The starting design is an 82-residue minibinder that lays two helices against a bacterial bleomycin resistance protein, touching mostly its loops. All structures and outcomes described here are model predictions, and none comes from an experiment.

Target sequence: MNGSGAPPRSGWANMVSELHVADLDASLSFWCGILGFAIAYQRSAERFAYLEHPEGHQIMLCQRHGRFETGPMTYPLGQGVMFQIYLASIEAPLAAIADRAWPLYQQPGEVWRRTGDCESGQREFFVQDPDGYLIMVAEKIGERPLAAG

Starting design: GVLEAFEQFKEDMDARFERMLEDFEEQKESGENEDETFEDFLANFAGIFRVNLKGFIANAKLDANPEELEELREIKRAYGLA

Predicted starting complex, target first:
């Protein structure tokens, strides 16, 4: 087995998802090229890669091999799951999306939601990866007082 | 089979188009997306269809028998995928 790379520089996250994908190269192009992840380490013969984002997010990609499939893997994958990724800014992934003409599930928008005594705001967009896994990418934009009332 | 799954895929994409169109028109009436033209909306949906079709085909190929591989080839040809 020819593994390469090193453990994540941020240390092992307490929870890490492993996505099983139809075409690992396509998934790497998306997660690295659009979302800004990098391969921390990989086991190429097993079609497996451990990814880490510069801001510390971690995820694993593995090409489907059937071993852990608990039922049919019907496209789109990930039904019932959404990944929410907070970044300091959503501009770099949006630029990468535009550069590749990758479609958005939902265009960027500003959303404010009540969180206790105030509203919390974020700019967010939604995108699917090549297997249909849905991702919200968001940047926080602060808090504001509840409307007069 | 693959052809049945593809018919369902197309129906799902049609339903998604209708829902997204309703959202686009509602946002236009409310002023929330003043910069997005209908042409921008259509181009984005064409991209959605194309990416999802590629994903459908890639995933189906991993489980396909020889007859289903031939069906996937016909789908690729019909939609201009190499």
């Amino acid at each position: 087995m020819n593994g390469s790379g090193a453990p994540p520089r941020s240390g092992w996250a307490n929870m890490v998802s492993e996505l099983h994908v139809a075409d690992l190269d396509a998934s790497l192009s998306f997660w690295c090229g659009i979302l800004g992840f990098a391969i921390a380490y990989q086991r190429s013969a097993e079609r497996f890669a451990y990814l880490e984002h510069p801001e510390g997010h971690q995820i694993m990609l593995c090409q489907r091999h059937g071993r852990f499939e608990t039922g049919p893997m019907t496209y789109p994958l990930g039904q019932g799951v959404m990944f929410q990724i907070y970044l300091a800014s959503i501009e770099a992934p949006l630029a990468a999306i535009a550069d590749r003409a990758w479609p958005l599930y939902q265009q960027p928008g500003e959303v404010w939601r009540r969180t206790g005594d105030c509203e919390s705001g974020q700019r967010e967009f939604f995108v699917q990866d090549p297997d249909g896994y849905l991702i919200m990418v968001a940047e926080k934009i602060g808090e504001r007082p509840l409307a007069a009332g | 089979g693959v052809l049945e799954a593809f018919e369902q895929f197309k129906e799902d994409m049609d339903a998604r188009f209708e829902r997204m169109l309703e959202d686009f028109e509602e946002q236009k009436e409310s002023g929330e997306n003043e910069d997005e033209t209908f042409e921008d909306f259509l181009a984005n949906f064409a991209g959605i269809f194309r990416v999802n079709l590629k994903g459908f085909i890639a995933n189906a190929k991993l489980d396909a028998n020889p007859e289903e591989l031939e069906e996937l080839r016909e789908i690729k040809r019909a939609y201009g995928l190499a």

Helix 2 of the binder supplies most of the interface. Its N44, I48 and V51 gather around target P103, with V51 also meeting W102 and N44 hydrogen bonding to the backbone of L104. Binder N52 and F56 lie against target Y75. Farther along, binder N59, L62 and D63 engage target R64 through a hydrogen bond, packing and a salt bridge, respectively. From helix 1, binder R16 rests against target Y105 and hydrogen bonds to Q128.

Each design is compared with the parent sequence, the best one up to that point. Mutations always refer to the binder.

What happens when F56L puts a smaller hydrophobic side chain on helix 2? Predicted affinity is higher, and this design becomes the parent sequence. Leucine lies against target Y75, just as phenylalanine did. The contacts alone do not explain the gain, though a compact aliphatic group may fit beside the tyrosine more easily than a second ring.

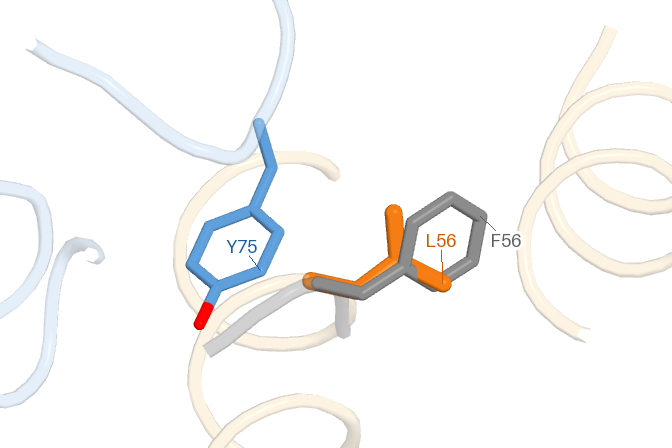
F56L beside target Y75, with the old side chain in gray, the new one in orange and the target in blue. Throughout, dashed lines are the polar contacts of just the one model drawn; a bond that most other predictions lack is treated as absent in the text.

How does L56E fare at the same position? It is a far poorer predicted binder, so leucine stays. Glutamate still reaches target Y75, but it brings a carboxylate to a ring that had a hydrocarbon neighbor. The likely cost is partly shielding a charge from water without giving it a partner.

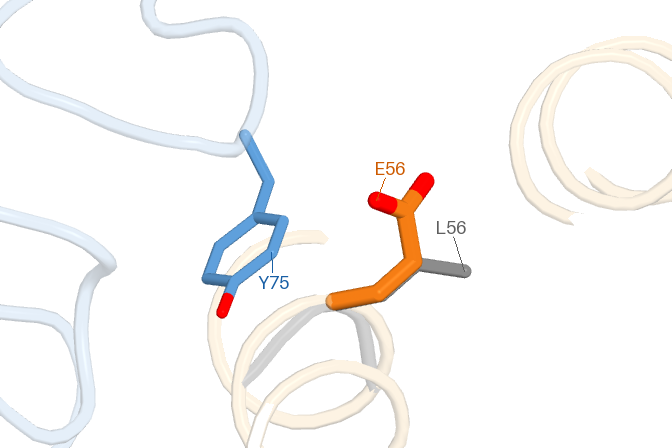
L56E next to target Y75.

And N44K, earlier in helix 2? The calculation strongly disfavors it. Asparagine sat against target P103 and hydrogen bonded to the L104 backbone, whereas lysine does neither and only grazes Q107. Its length or positive charge may suit this spot poorly, and the parent sequence is retained.

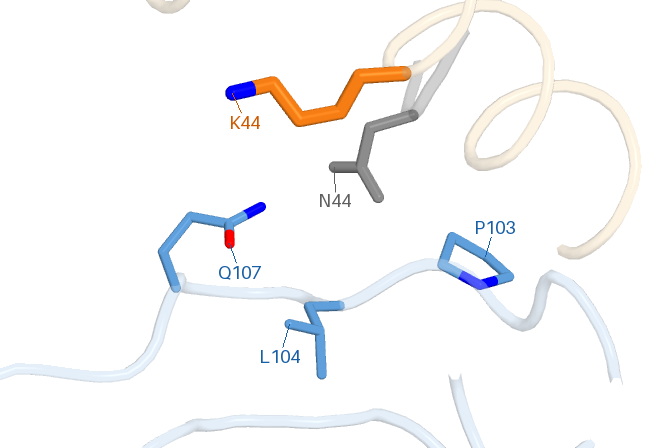
N44K with target P103, L104 and Q107.

What comes of pairing R16Q on helix 1 with N52L on helix 2? Predicted affinity is higher, and both mutations are carried forward. Glutamine preserves arginine's contact with target Y105 and its hydrogen bond to Q128, without the charge. Leucine gives up asparagine's hydrogen bond to target Y75 and sits loosely near Y75, P76 and the stretch from Q128 to G132. Binder M20 now meets target Y105, and binder N59 settles against target A22 and R64. The helices may seat better overall, but neither mutation can be credited alone.

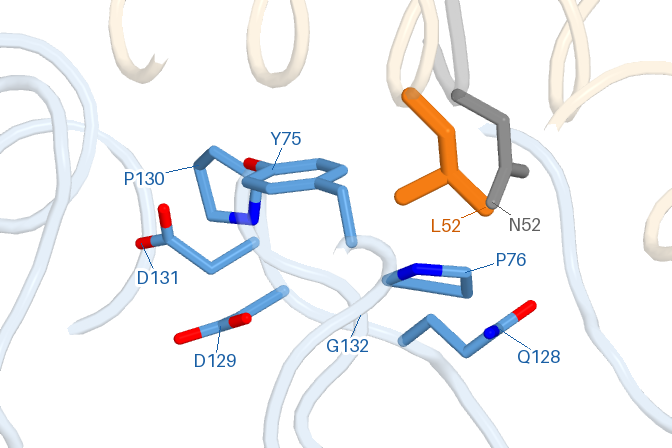
N52L among target Y75, P76 and Q128 through G132.

Next, what do M20W and L62E do together? They make a much poorer predicted binder and are both dropped. Tryptophan keeps methionine's contact with target Y105, but binder Q16 loses its hold on Y105 and Q128, perhaps crowded by the large ring. Glutamate abandons leucine's packing against target A22 and R64 and merely brushes Q63, forming no salt bridge with the arginine. Either change could be responsible.

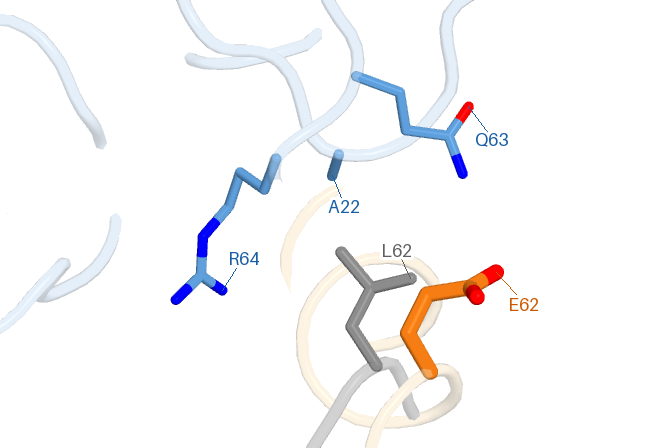
L62E near target A22, Q63 and R64.

Does F9L, early in helix 1, change anything? Predicted affinity is lower, so phenylalanine remains. It made only glancing contact with target Y75 and P76, and leucine just skims P76. Such light contacts explain little, although the ring may fill space or support the binder's fold in a way leucine cannot.

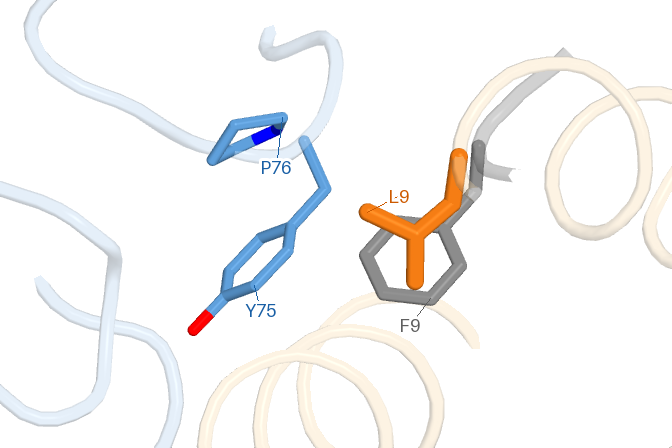
F9L beside target Y75 and P76.

What about adding positive charges with Q27K and A58R? Predicted affinity is about the same, and neither is adopted. Lysine, like glutamine, hardly reaches target Q106. Alanine was only marginally in contact with target A22 and D23, while arginine leans against D23 and forms a salt bridge. An exposed ion pair often yields little because water already stabilizes both charges, which may be the case here.

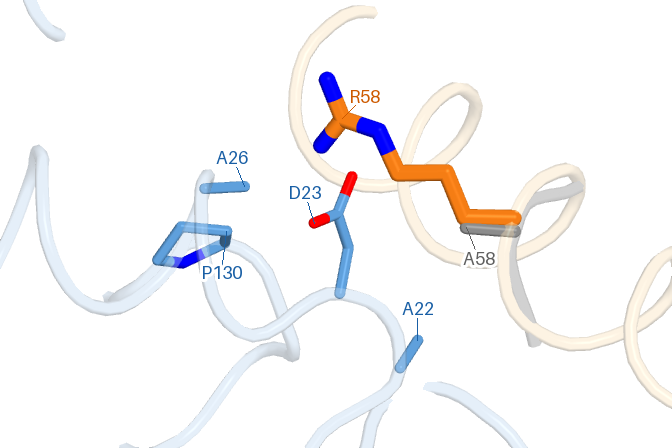
A58R with target A22, D23, A26 and P130.

How does the calculation treat L62F, late in helix 2? It is neither favored nor disfavored, and leucine is kept. Phenylalanine leaves target A22 and spreads across R64, H65 and G66, while binder N33 gains contact with target Q107. However, binder N59 no longer nestles against target R64, and binder D63 loses its salt bridge to it. The gains and losses plausibly cancel.

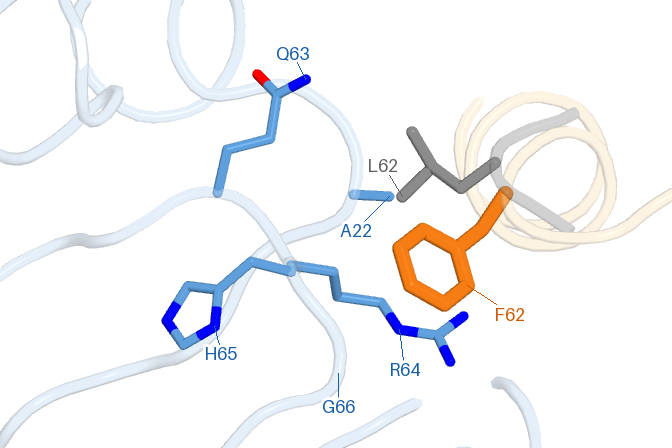
L62F near target A22 and Q63 through G66.

What follows from I48V and L52E, a turn apart on helix 2? Predicted affinity is far lower, and the parent sequence stands. Valine still meets target P103, with one carbon fewer than isoleucine. Glutamate replaces leucine's loose contacts with a hydrogen bond to target Q128, but brings negative charge to a site near target D129 and D131. Repulsion or charge burial could outweigh that bond, and thinner packing at position 48 may also contribute.

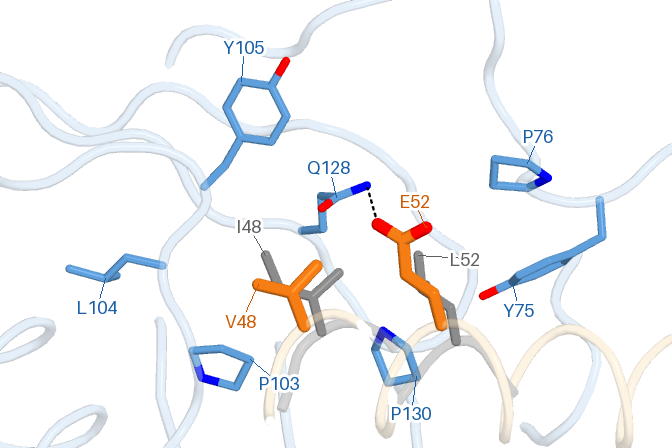
L52E and I48V with target residues including Y75, P76, P103, Q128 and P130.

How do V51F and N59I work out on the same helix? The pair is heavily disfavored by the calculation and is discarded. Phenylalanine extends valine's contacts with target W102, P103 and P130 to Q128 and D129. Isoleucine stays against target A22, R64 and Y75 and bonds to R64 through its backbone, but lacks asparagine's amide and loses the hydrogen bond to the M73 backbone. Binder F9, D23 and Q27 also gain contacts. More contact evidently need not mean a better fit, and crowding at 51 or lost polar bonding at 59 could be the cause.

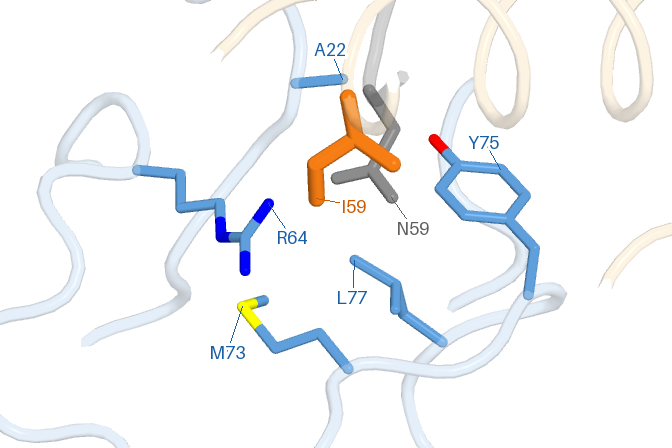
N59I with target A22, R64, M73, Y75 and L77.

What does I48W do by itself? The design is a far poorer predicted binder, so isoleucine stays. Tryptophan retains the contact with target P103 and hydrogen bonds to Q128, while binder Q16 loses its own bond to Q128. The backbone of binder L52 gains a bond to target Y75, but binder N59 loses its packing against target R64. The bulky ring seems to displace a neighbor and shift the helix.

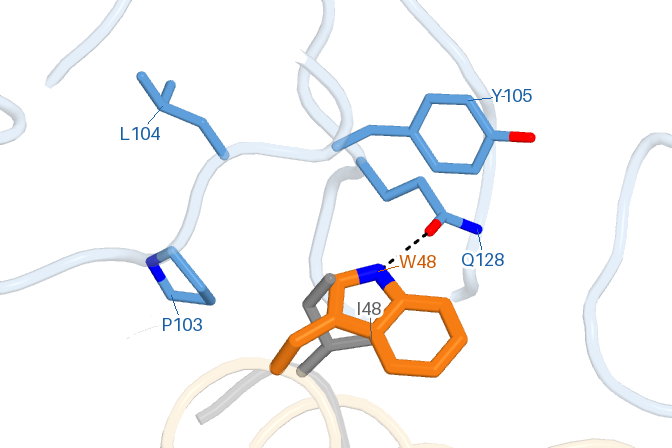
I48W with target P103, L104, Y105 and Q128.

Where do Q27R on helix 1 and G47Q on helix 2 lead? Predicted affinity is essentially unchanged, and both are left behind. The original residues scarcely met the target. Arginine now lies along target Q106 and hydrogen bonds to the backbones of Q107 and P108, while glutamine rests against P103. Fixing long, flexible side chains in place may cost about as much as these contacts return.

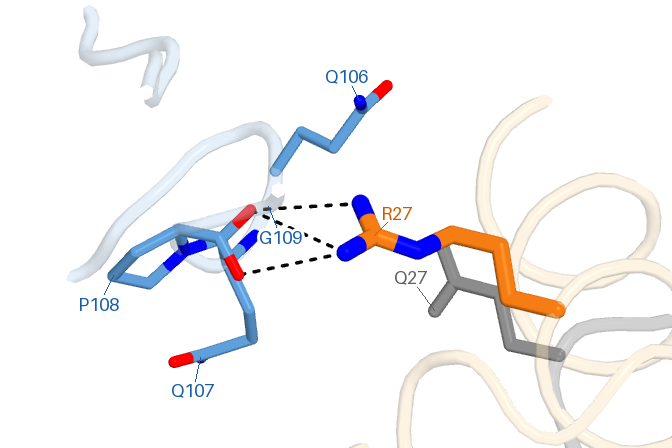
Q27R beside target Q106 through G109.

What is the effect of D12N, which removes a charge from helix 1? It gives a better predicted binder and becomes the parent sequence. Aspartate only brushed target Y75 and P76, whereas asparagine hydrogen bonds to the Y75 backbone. Its amide can donate a hydrogen bond, which a charged aspartate cannot. This may draw the surfaces together, since binder F9, M13 and L52 now press against target Y75, P76 and D131, respectively. The gain comes despite binder N59 losing its bond to target M73 and binder D63 its salt bridge to target R64.

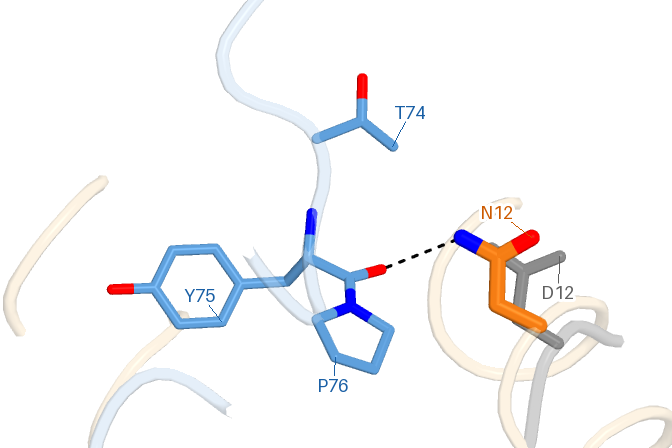
D12N next to target T74, Y75 and P76.

How is A58D received on helix 2? Predicted affinity hardly moves, and alanine is retained. Where alanine grazed target A22 and D23, aspartate sits against D23, bringing like charges together. Since the design with arginine here was also neutral, this position is probably exposed enough for water to screen either charge.

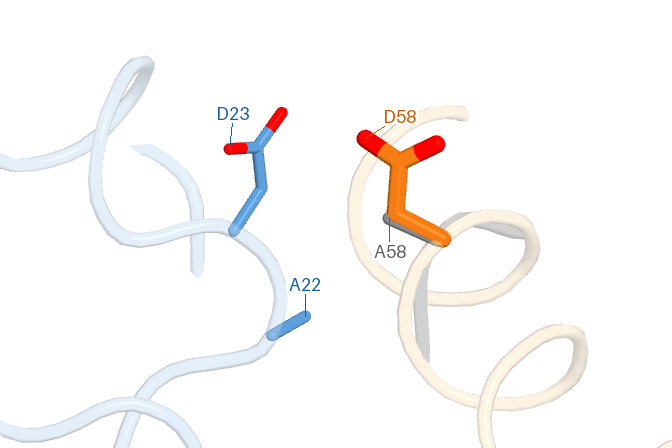
A58D near target A22 and D23.

What if F9W enlarges the ring at position 9? The calculation disfavors it, leaving phenylalanine in place. Tryptophan still lies against target Y75, but binder M13 and L52 lose their packing with target P76, and L52 also slips from target D131. With leucine disfavored too, phenylalanine appears to have the size and shape that suit this space.

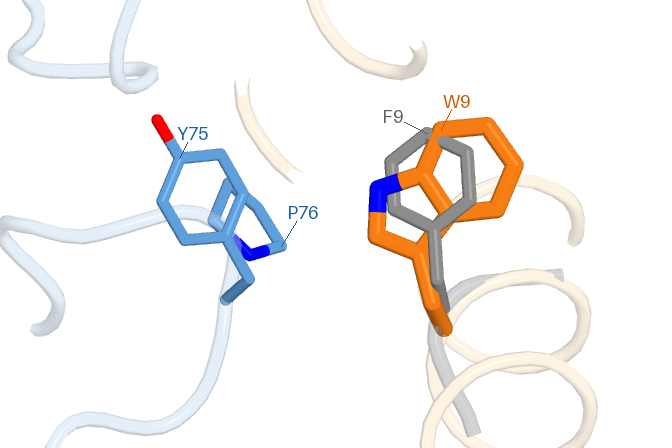
F9W against target Y75 and P76.

What does N44S bring? Predicted affinity stays level, and asparagine is kept. Serine gives up the packing with target P103 and the bond to the L104 backbone, making only faint contact with these and Q107, while binder L52 gains contact with target G132. That hydrogen bond thus looks dispensable, so lysine's penalty more likely came from its length or charge.

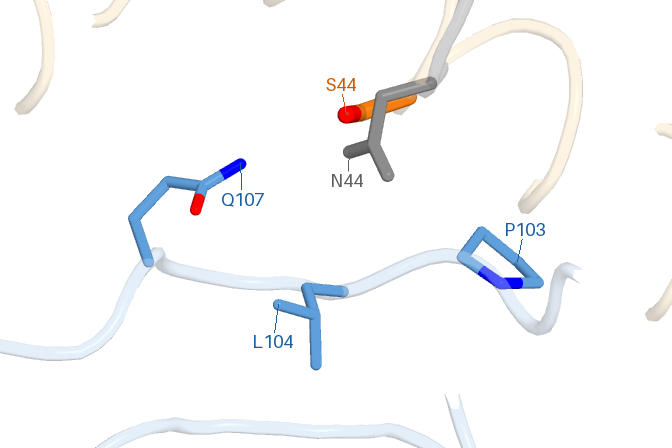
N44S with target P103, L104 and Q107.

How do the neighboring mutations N12S and M13F perform? Predicted affinity is lower, and neither is carried forward. Serine loses asparagine's bond to the backbone of target Y75, and phenylalanine, unlike methionine at target P76, finds no lasting contact. Binder L52 shifts from target P76 and D131 toward Y75, and binder G55 loses its backbone bond to Y75. New bonds from binder N59 to target R64 and M73 apparently do not compensate, though the two mutations cannot be judged separately.

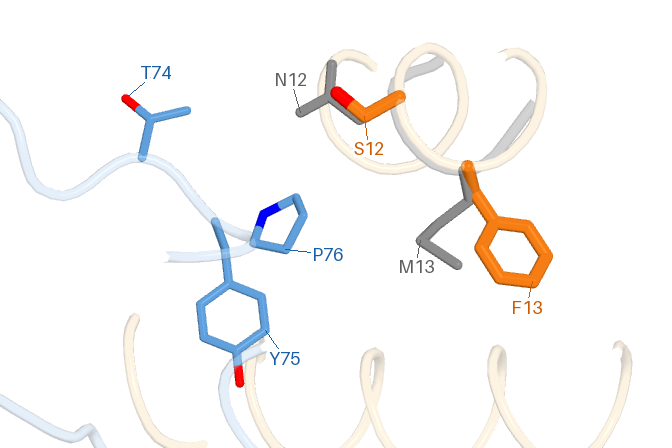
N12S and M13F near target T74, Y75 and P76.

What results from combining F9M with L56R? This design is a poorer predicted binder, so the parent sequence holds. Both new side chains touch target Y75, as the old ones did, while binder L62 regains target A22 and binder D63 its salt bridge to target R64. These contacts do not explain the decline, but it agrees with the earlier losses on replacing F9 or placing a charge at 56.

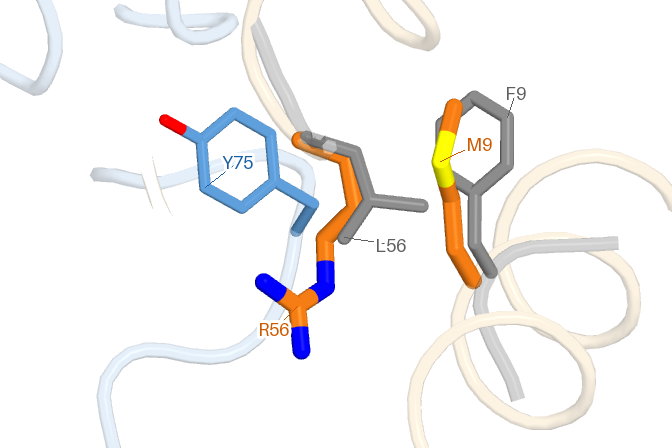
F9M and L56R with target Y75.

The best design overall carries D12N, R16Q, N52L and F56L. Its predicted affinity is far higher than that of the starting design, and its interface is modelled with confidence.

Final design: GVLEAFEQFKENMDAQFERMLEDFEEQKESGENEDETFEDFLANFAGIFRVLLKGLIANAKLDANPEELEELREIKRAYGLA

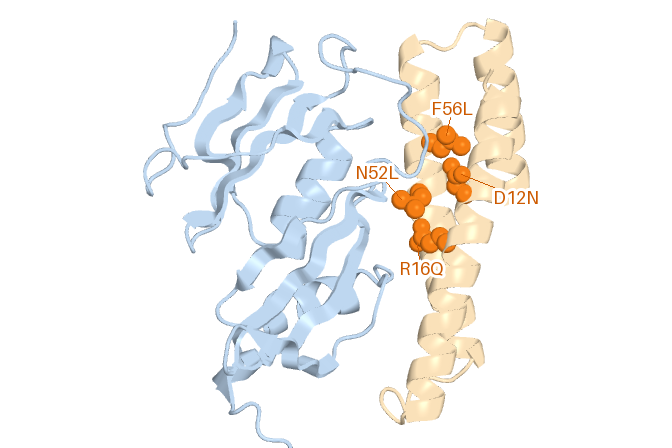
The final complex, with the target in pale blue, the binder in pale orange and the side chains that differ from the start as orange spheres.

Around target Y75 and P76, the predictions favor uncharged, well-fitted side chains on the binder: phenylalanine at 9, leucine at 56, and asparagine at 12 to hydrogen bond with the target's backbone. Binder M13 and L52 complete the packing there, and the G55 backbone bonds to Y75. Against target W102, P103 and Y105, the favored design uses moderately sized hydrophobic residues, I48, V51 and M20, with Q16 bonding to target Q128 and a short polar residue at 44. At target R64 it keeps the amide of binder N59 and a hydrophobic residue at 62.

The predictions argue against glutamate at 56, lysine at 44 and tryptophan at 9 or 48. Acidic residues at 52 or 62, larger rings at 13, 20 or 51, and isoleucine at 59 are also suspect, though each was tested only alongside another mutation. Extra contacts from positions 27, 47 and 58 bring no predicted benefit, so the calculation favors a close fit along the target's loops over added bulk or salt bridges.